# Mutating a minibinder against a bacterial CoA-binding domain-containing protein

The target was a bacterial CoA-binding domain-containing protein.

Target sequence: MIELAERLLTEHRTIAVVGLSTNPEKAAHSVPAAMRAAGFHVLGVHPSATELLGEPAYRTLAEIPEPIGIVNVFRPAAEAPEIARQAVAIGAKALWLQQGIVSPEARRIAEEGGLDYVEDQCMAVVRALSGARKN

Starting binder and first template: EQRRFRYVGFFLELLAPFYRVLAGEGIDPEEFEEELEKQKNATAEELREFLKELKRRFASNASIRKYLDAIEEIFFELLQEED

Predicted complex (target, then binder):
């Protein structure tokens, strides 16, 4: 799993963050912020935000007008299966559940839909361990 | 005069899972949780010093050191964002 996670960060630049937060105390804000600082193209999905981290924010994954490499999820595990279906539907290449989030059903949906799948890993930590950067 | 670092809660969350590994190093998990609680209002400088102390404390454990180096890299990246 760790080797797959590191490879995904090497292969993909564009990350859609589901459950993006404006609260820096939360990983849902600070992980995306750290990824952006390392040069990744980070797009937020938030029901009412119009701009997050200096980028346009979207209400749904489907509204994002560009290809997505990795869908990074910061929502409760119970919501992960539906987010996996949405990630498959938009043609994302991977689904990544944040540290502390595991979902056997989301895994099944993502893998059956042809996506690489990572769970229970902090993307910012994996990036730092691997040294992956896009700037 | 120094302000609370806006990312403190995030870093404490990254450090919290260490308690299992620290028990293997002979450190009481409850004591470590108390150390983290003392940092809840840390300034950036105070958090940086705490990370340096952890790196000194665990210098002989390569896996913990690599993780702490990664956390420190994230710390500096987010510090730049605060400016």
């Amino acid at each position: 799993m760790i080797e797959l996670a590191e490879r995904l960060l090497t292969e993909h630049r564009t990350i859609a963050v589901v459950g993006l937060s404006t609260n820096p105390e939360k990983a849902a804000h600070s992980v995306p912020a750290a990824m952006r600082a390392a040069g990744f193209h980070v797009l937020g999905v938030h029901p009412s935000a119009t701009e997050l981290l200096g980028e346009p924010a979207y209400r749904t994954l489907a509204e994002i007008p560009e290809p997505i490499g990795i869908v990074n999820v910061f929502r409760p595990a119970a919501e992960a299966p539906e987010i996996a279906r949405q990630a498959v539907a938009i043609g994302a290449k991977a689904l990544w559940l944040q540290q502390g989030i595991v979902s056997p059903e989301a895994r099944r949906i993502a893998e059956e839909g042809g996506l690489d799948y990572v769970e229970d890993q902090c993307m910012a930590v994996v990036r730092a361990l691997s040294g992956a950067r896009k700037n | 005069e120094q302000r609370r670092f806006r990312y403190v809660g995030f870093f404490l969350e990254l450090l919290a899972p260490f308690y299992r590994v620290l028990a293997g190093e002979g450190i009481d998990p409850e004591e470590f949780e108390e150390e983290l609680e003392k940092q809840k209002n840390a300034t950036a400088e105070e958090l940086r010093e705490f990370l340096k102390e952890l790196k000194r404390r665990f210098a002989s454990n390569a896996s913990i050191r690599k993780y702490l180096d990664a956390i420190e890299e994230i710390f500096f990246e987010l510090l730049q964002e605060e400016d």

All structures and outcomes described here were computed rather than measured, and real binding may differ.

Mutant 1. V8→A, P17→S and L22→M, all in the binder's first helix, were together predicted to be neutral. Where proline had only grazed target Q99, S17 lay against it and formed a hydrogen bond, without evident benefit. Position 8 still brushed target E25, and position 22 had no lasting target contact. The template was kept.

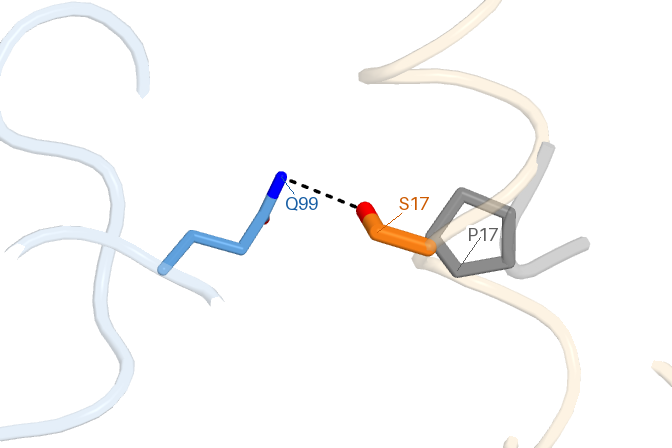
P17→S beside target Q99, with the old side chain gray, the new one orange and the target blue. Dashes in these pictures mark polar contacts in a single prediction; a bond that most other predictions lack is treated as absent in the text.

Mutant 2. F10→W, A70→V and E81→K were predicted to impair binding severely and were dropped. In helix 1, W10 still covered target A27, S30 and V31 but lost the backbone hydrogen bond to E25. In helix 4, V70 traded target A128 for V125, and K81 brought positive charge near target R36. Binder L14 and Y67 also lost their packing. Crowding, repulsion or both may have contributed.

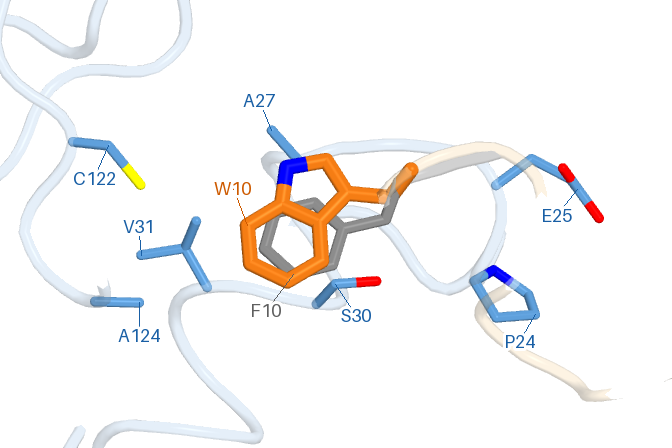
F10→W among target P24, E25, A27, S30, V31, C122 and A124.

Mutant 3. With R6→N, F10→K and E77→W, predicted affinity was far lower, so the template stayed. The mutant could not be placed reliably on the target. Previously, R6 had rested on target P24, F10 had covered a largely nonpolar patch, and E77 had formed salt bridges with target R127 and R133. Disturbing any of these could have mattered.

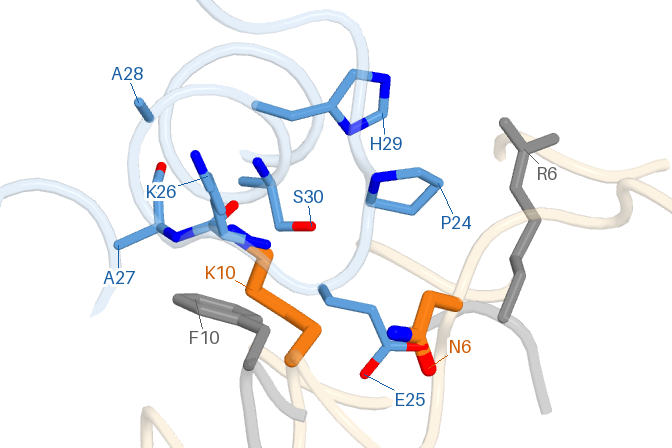
F10→K and R6→N, laid onto the template's pose, near target P24 through S30.

Mutant 4. E73→I was predicted to be harmless. This helix 4 residue gave up its salt bridge to target R127 but still leaned on A128, suggesting that its charge was dispensable in this template. The mutation was not carried forward.

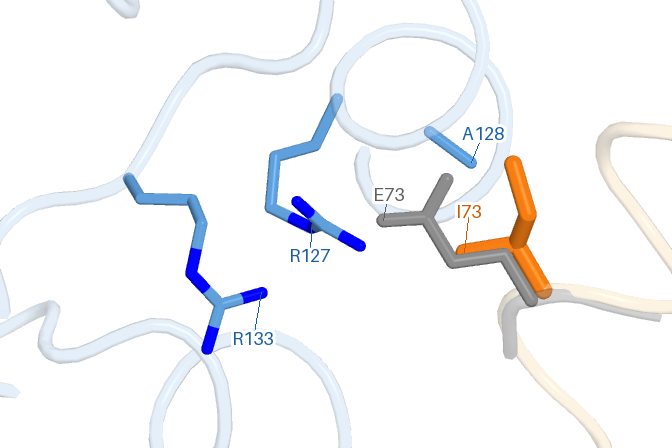
E73→I near target R127, A128 and R133.

Mutant 5. E77→D was predicted to improve binding and entered the template. The shorter acid kept the salt bridges to target R127 and R133 and also met A37. Binder K66 gained contact with target L129, and binder E81 with target A37, while L14 left target C122 and V125. A shorter link to the arginines may have let helix 4 settle closer.

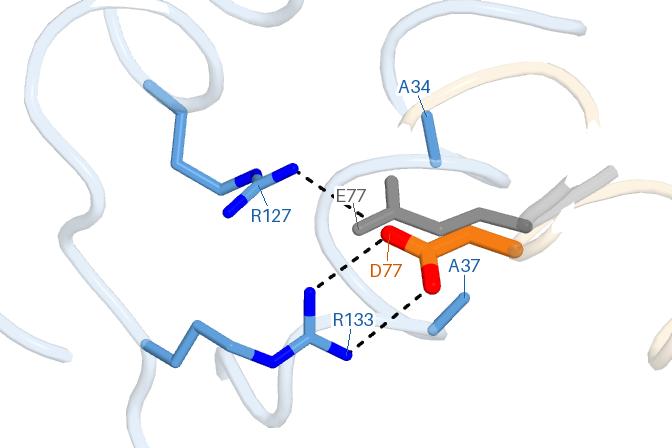
E77→D with target A34, A37, R127 and R133.

Mutant 6. Y67→V left predicted affinity about the same and was not adopted. The tyrosine in helix 4 had rested on target V125, whereas valine merely skimmed target L129. The aromatic contact apparently contributed little.

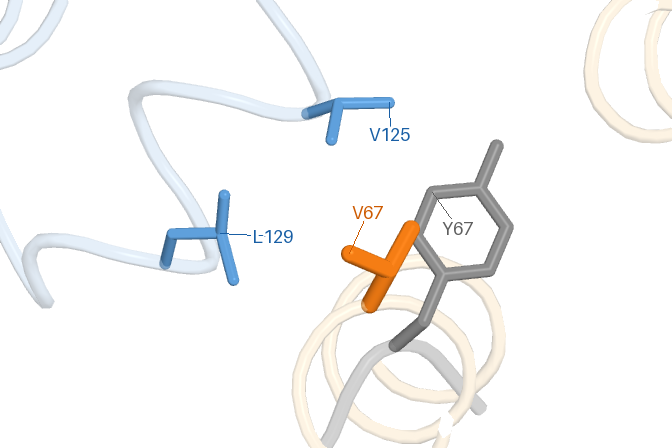
Y67→V beside target V125 and L129.

Mutant 7. D77→W was predicted to be strongly deleterious. Tryptophan lay against target A37 and R133 but could not form aspartate's salt bridges, and binder E73 also lost a bridge to target R133. Nonpolar bulk seemed a poor substitute for an acid facing these arginines, and D77 was retained.

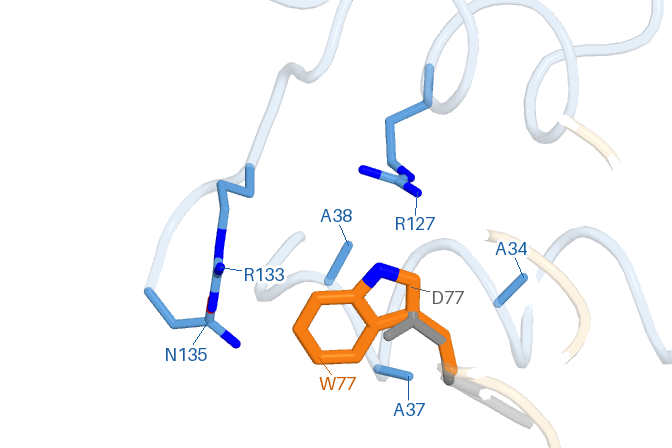
D77→W among target A34, A37, A38, R127, R133 and N135.

Mutant 8. R6→E, I74→V and L78→E were expected to reduce affinity greatly and were discarded. No dependable binding arrangement emerged. In the template, R6 had touched target P24, I74 had sat against target A124, V125 and A128, and L78 against A33 and A34. Trimming the nonpolar face of helix 4 and putting a charge in it was a plausible cause, though no mutation was tested alone.

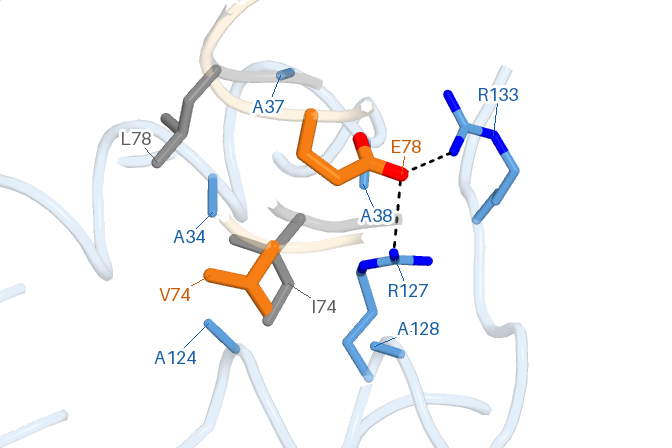
I74→V and L78→E near target A34, A37, A38, A124, R127, A128 and R133.

Mutant 9. G24→A was predicted to be neutral, leaving the template as it was. Alanine generally suits a helix better than glycine, but neither residue engaged the target consistently from this part of helix 1.

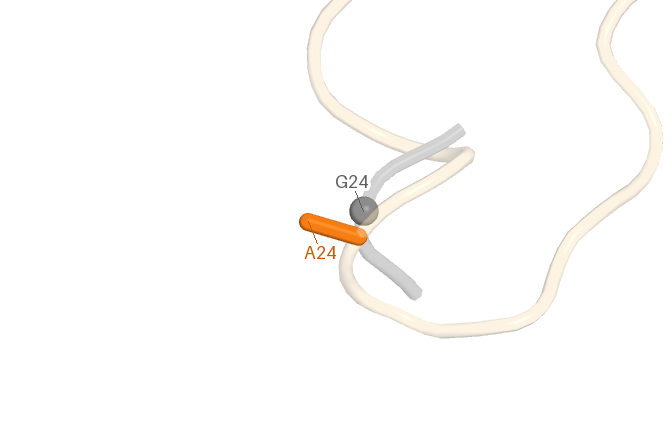
G24→A, with no target residue close enough to draw.

Mutant 10. R6→P, P17→D and E73→D were predicted to be beneficial, and all three joined the template. P6 preserved the loop's contact with target P24, and D17 added a hydrogen bond to target Q99. D73 kept the template's salt bridges to target R127 and R133 while also resting on A128. A stiffer loop, the new bond or a snugger acid might have helped, but their effects could not be separated.

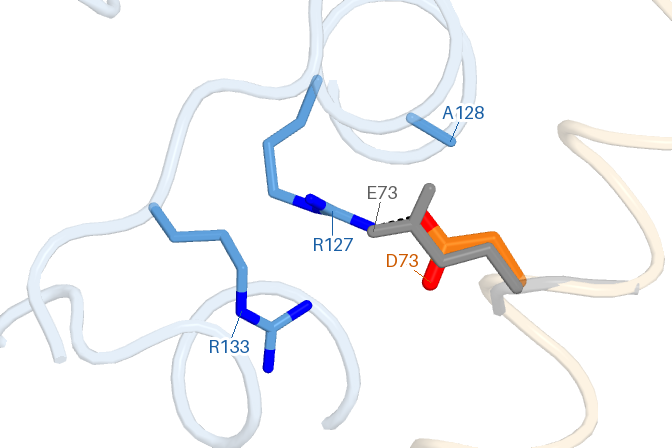
E73→D with target R127, A128 and R133.

Mutant 11. After E33→R, predicted affinity was essentially unchanged, and the template was kept. This binder position in helix 2 had no persistent target contact with either charge, which probably explained the tolerance.

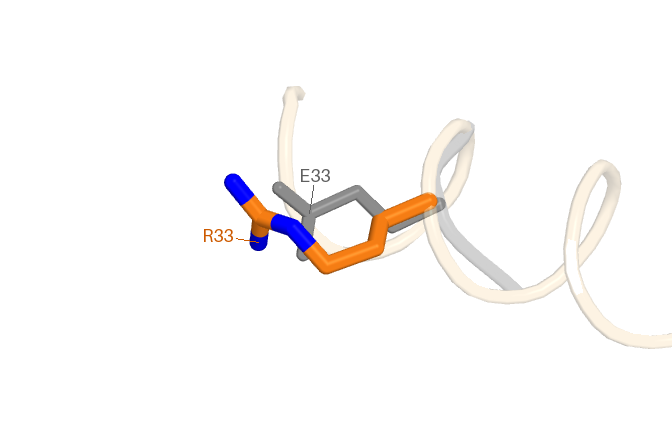
E33→R, with no target residue within drawing range.

Mutant 12. D73→E, E82→Y and D83→Q were predicted to be harmless but were not retained. E73 still paired with target R127 and R133, although it no longer rested on A128, and the binder's last two residues remained disengaged. This suggested that the shorter acid at 73 had not by itself produced the gain in mutant 10.

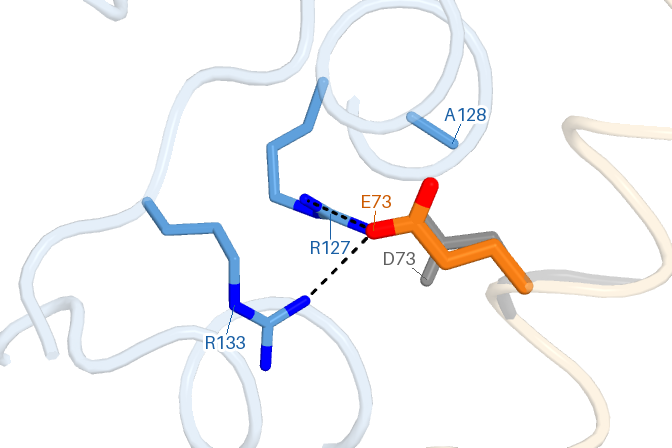
D73→E beside target R127, A128 and R133.

Mutant 13. F5→Y, G9→A and L78→M were predicted to be harmful and were set aside. A9 lost glycine's backbone hydrogen bond to target E25, and M78 exchanged target A33 for S30 while keeping A34. Binder F10 slipped off target A27, and D77 off target A37. Position 5 made no stable contact either way, so the other two mutations were likelier causes.

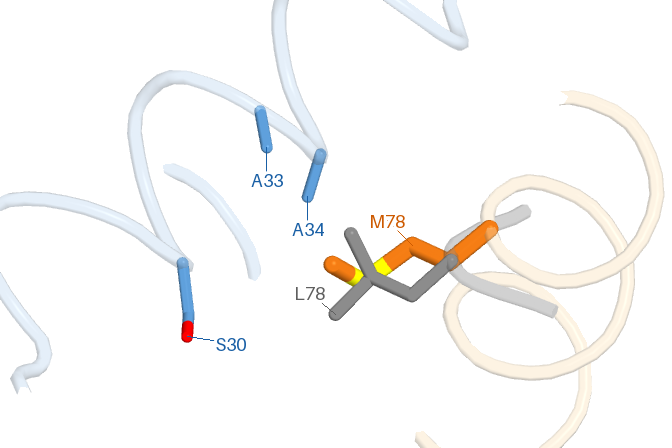
L78→M near target S30, A33 and A34.

Mutant 14. S60→G, K66→R and L79→V were expected to have little effect on affinity, and the template stood. Arginine lay on target L129 as lysine had, probably because both offer a long hydrocarbon stem. Binder positions 60 and 79 had no regular target partner before or after.

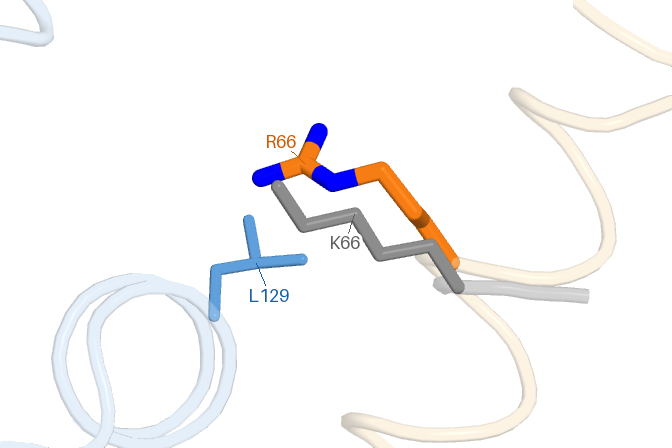
K66→R beside target L129.

Mutant 15. For F10→Y, L14→F and D73→V, predicted affinity was much lower, and none was kept. Y10 retained target A27, S30 and V31, while F14 reached beyond target V125 to Q99 and C122. V73 lost its salt bridges, but losing that charge had been tolerated in mutant 4. A poorly accommodated hydroxyl at 10 or extra bulk at 14 may therefore have contributed, although the contacts did not settle this.

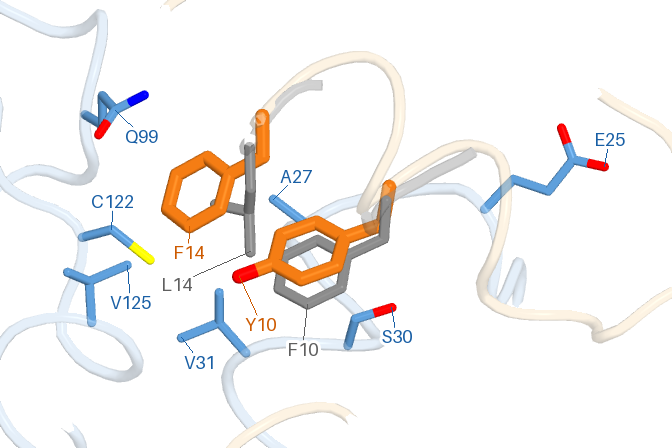
F10→Y and L14→F among target E25, A27, S30, V31, Q99, C122 and V125.

Mutant 16. P6→G, D17→E and A70→I were predicted to be very harmful and were rejected. G6 only grazed target P24 and E25, and E17 lost the hydrogen bond to target Q99. I70 added target V125 to its contacts and binder Y7 gained target A33, but binder K66 left target L129. The larger residue at 70 may have shifted helix 4, and glycine may have loosened the loop.

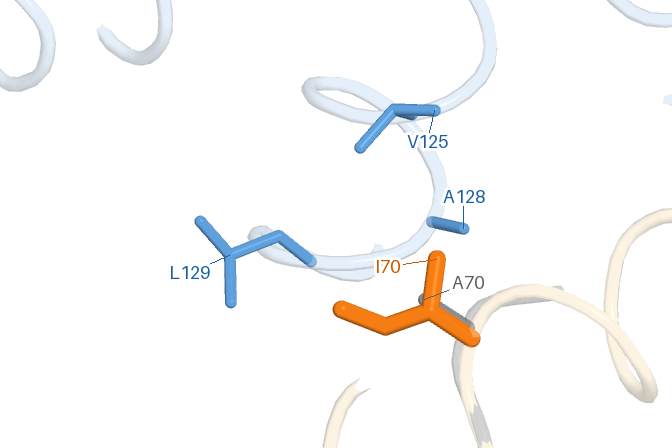
A70→I against target V125, A128 and L129.

Mutant 17. A70→F alone was expected to reduce affinity sharply, so alanine stayed. Its methyl group had fitted against target A128 and L129, whereas the mutant had no trustworthy placement. Together with the valine and isoleucine mutants, this suggested very little room at position 70.

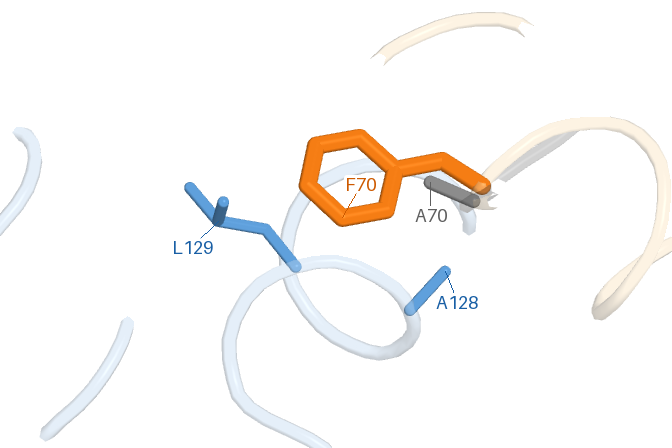
A70→F beside target A128 and L129.

Mutant 18. V8→Y, D73→R and E81→Y were predicted to be highly deleterious and were not adopted. R73 kept contact with target A128 but lost the salt bridges to R127 and R133, which may have repelled it. Y81 spread over target A33, R36 and A37, while Y8 found no lasting partner. Binder G9 also lost its hydrogen bond to target E25, and D77 its contact with target A37.

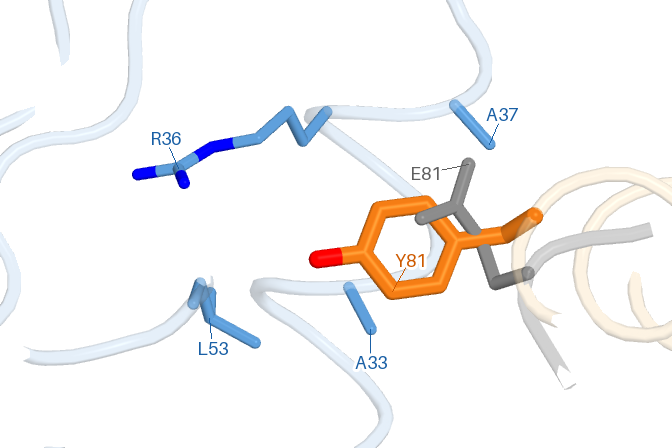
E81→Y near target A33, R36, A37 and L53.

Mutant 19. G9→Y, F10→L and D73→S were predicted to impair binding greatly, and the template was unchanged. Y9 leaned on target E25 without the backbone hydrogen bond, and L10 kept target S30 but lost A27 and V31. S73 offered only a hydrogen bond to target R127 in place of salt bridges. A poorer fit at the start of helix 1 probably contributed.

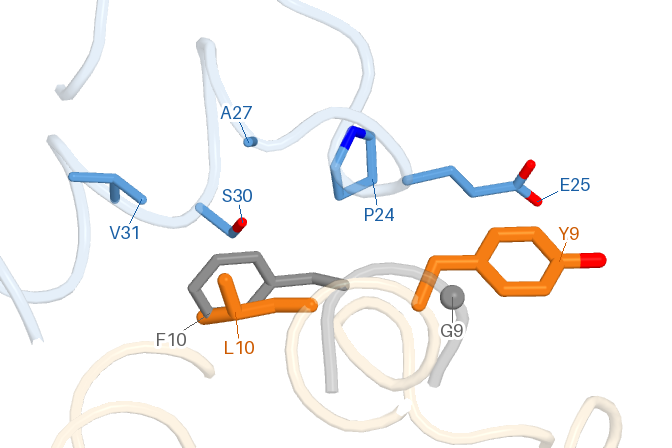
F10→L and G9→Y with target P24, E25, A27, S30 and V31.

The best design was mutant 10, which carried R6→P, P17→D, E73→D and the earlier E77→D. Its predicted affinity was far higher than the starting binder's, and its interface was modelled with confidence.

Final sequence: EQRRFPYVGFFLELLADFYRVLAGEGIDPEEFEEELEKQKNATAEELREFLKELKRRFASNASIRKYLDAIEDIFFDLLQEED

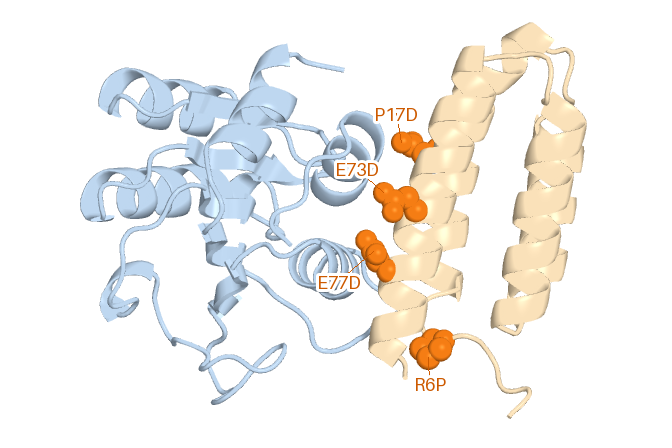
The final complex, with the target pale blue, the binder pale orange and side chains that differ from the start as orange spheres.

The predictions favored an interface built on helix 4, helix 1 and the loop preceding helix 1. The clearest preferences were an acid at binder position 77 facing target R127 and R133, with aspartate ahead of glutamate, and a small alanine at 70 against target A128 and L129. Either acid suited position 73, although isoleucine was tolerated in the starting design.

Evidence from combined mutations supported keeping nonpolar I74 and L78 against the target's alanine-rich helices, G9 bonded through its backbone to target E25, and F10 over target A27, S30 and V31. Binder P6 and D17 were favored only as part of a group, while changes confined to positions off the interface made little difference. The predictions argued against bulk at 70 or 77 and, less directly, against replacing G9 or F10, putting a charge at 78, or placing positive side chains near the target's arginines.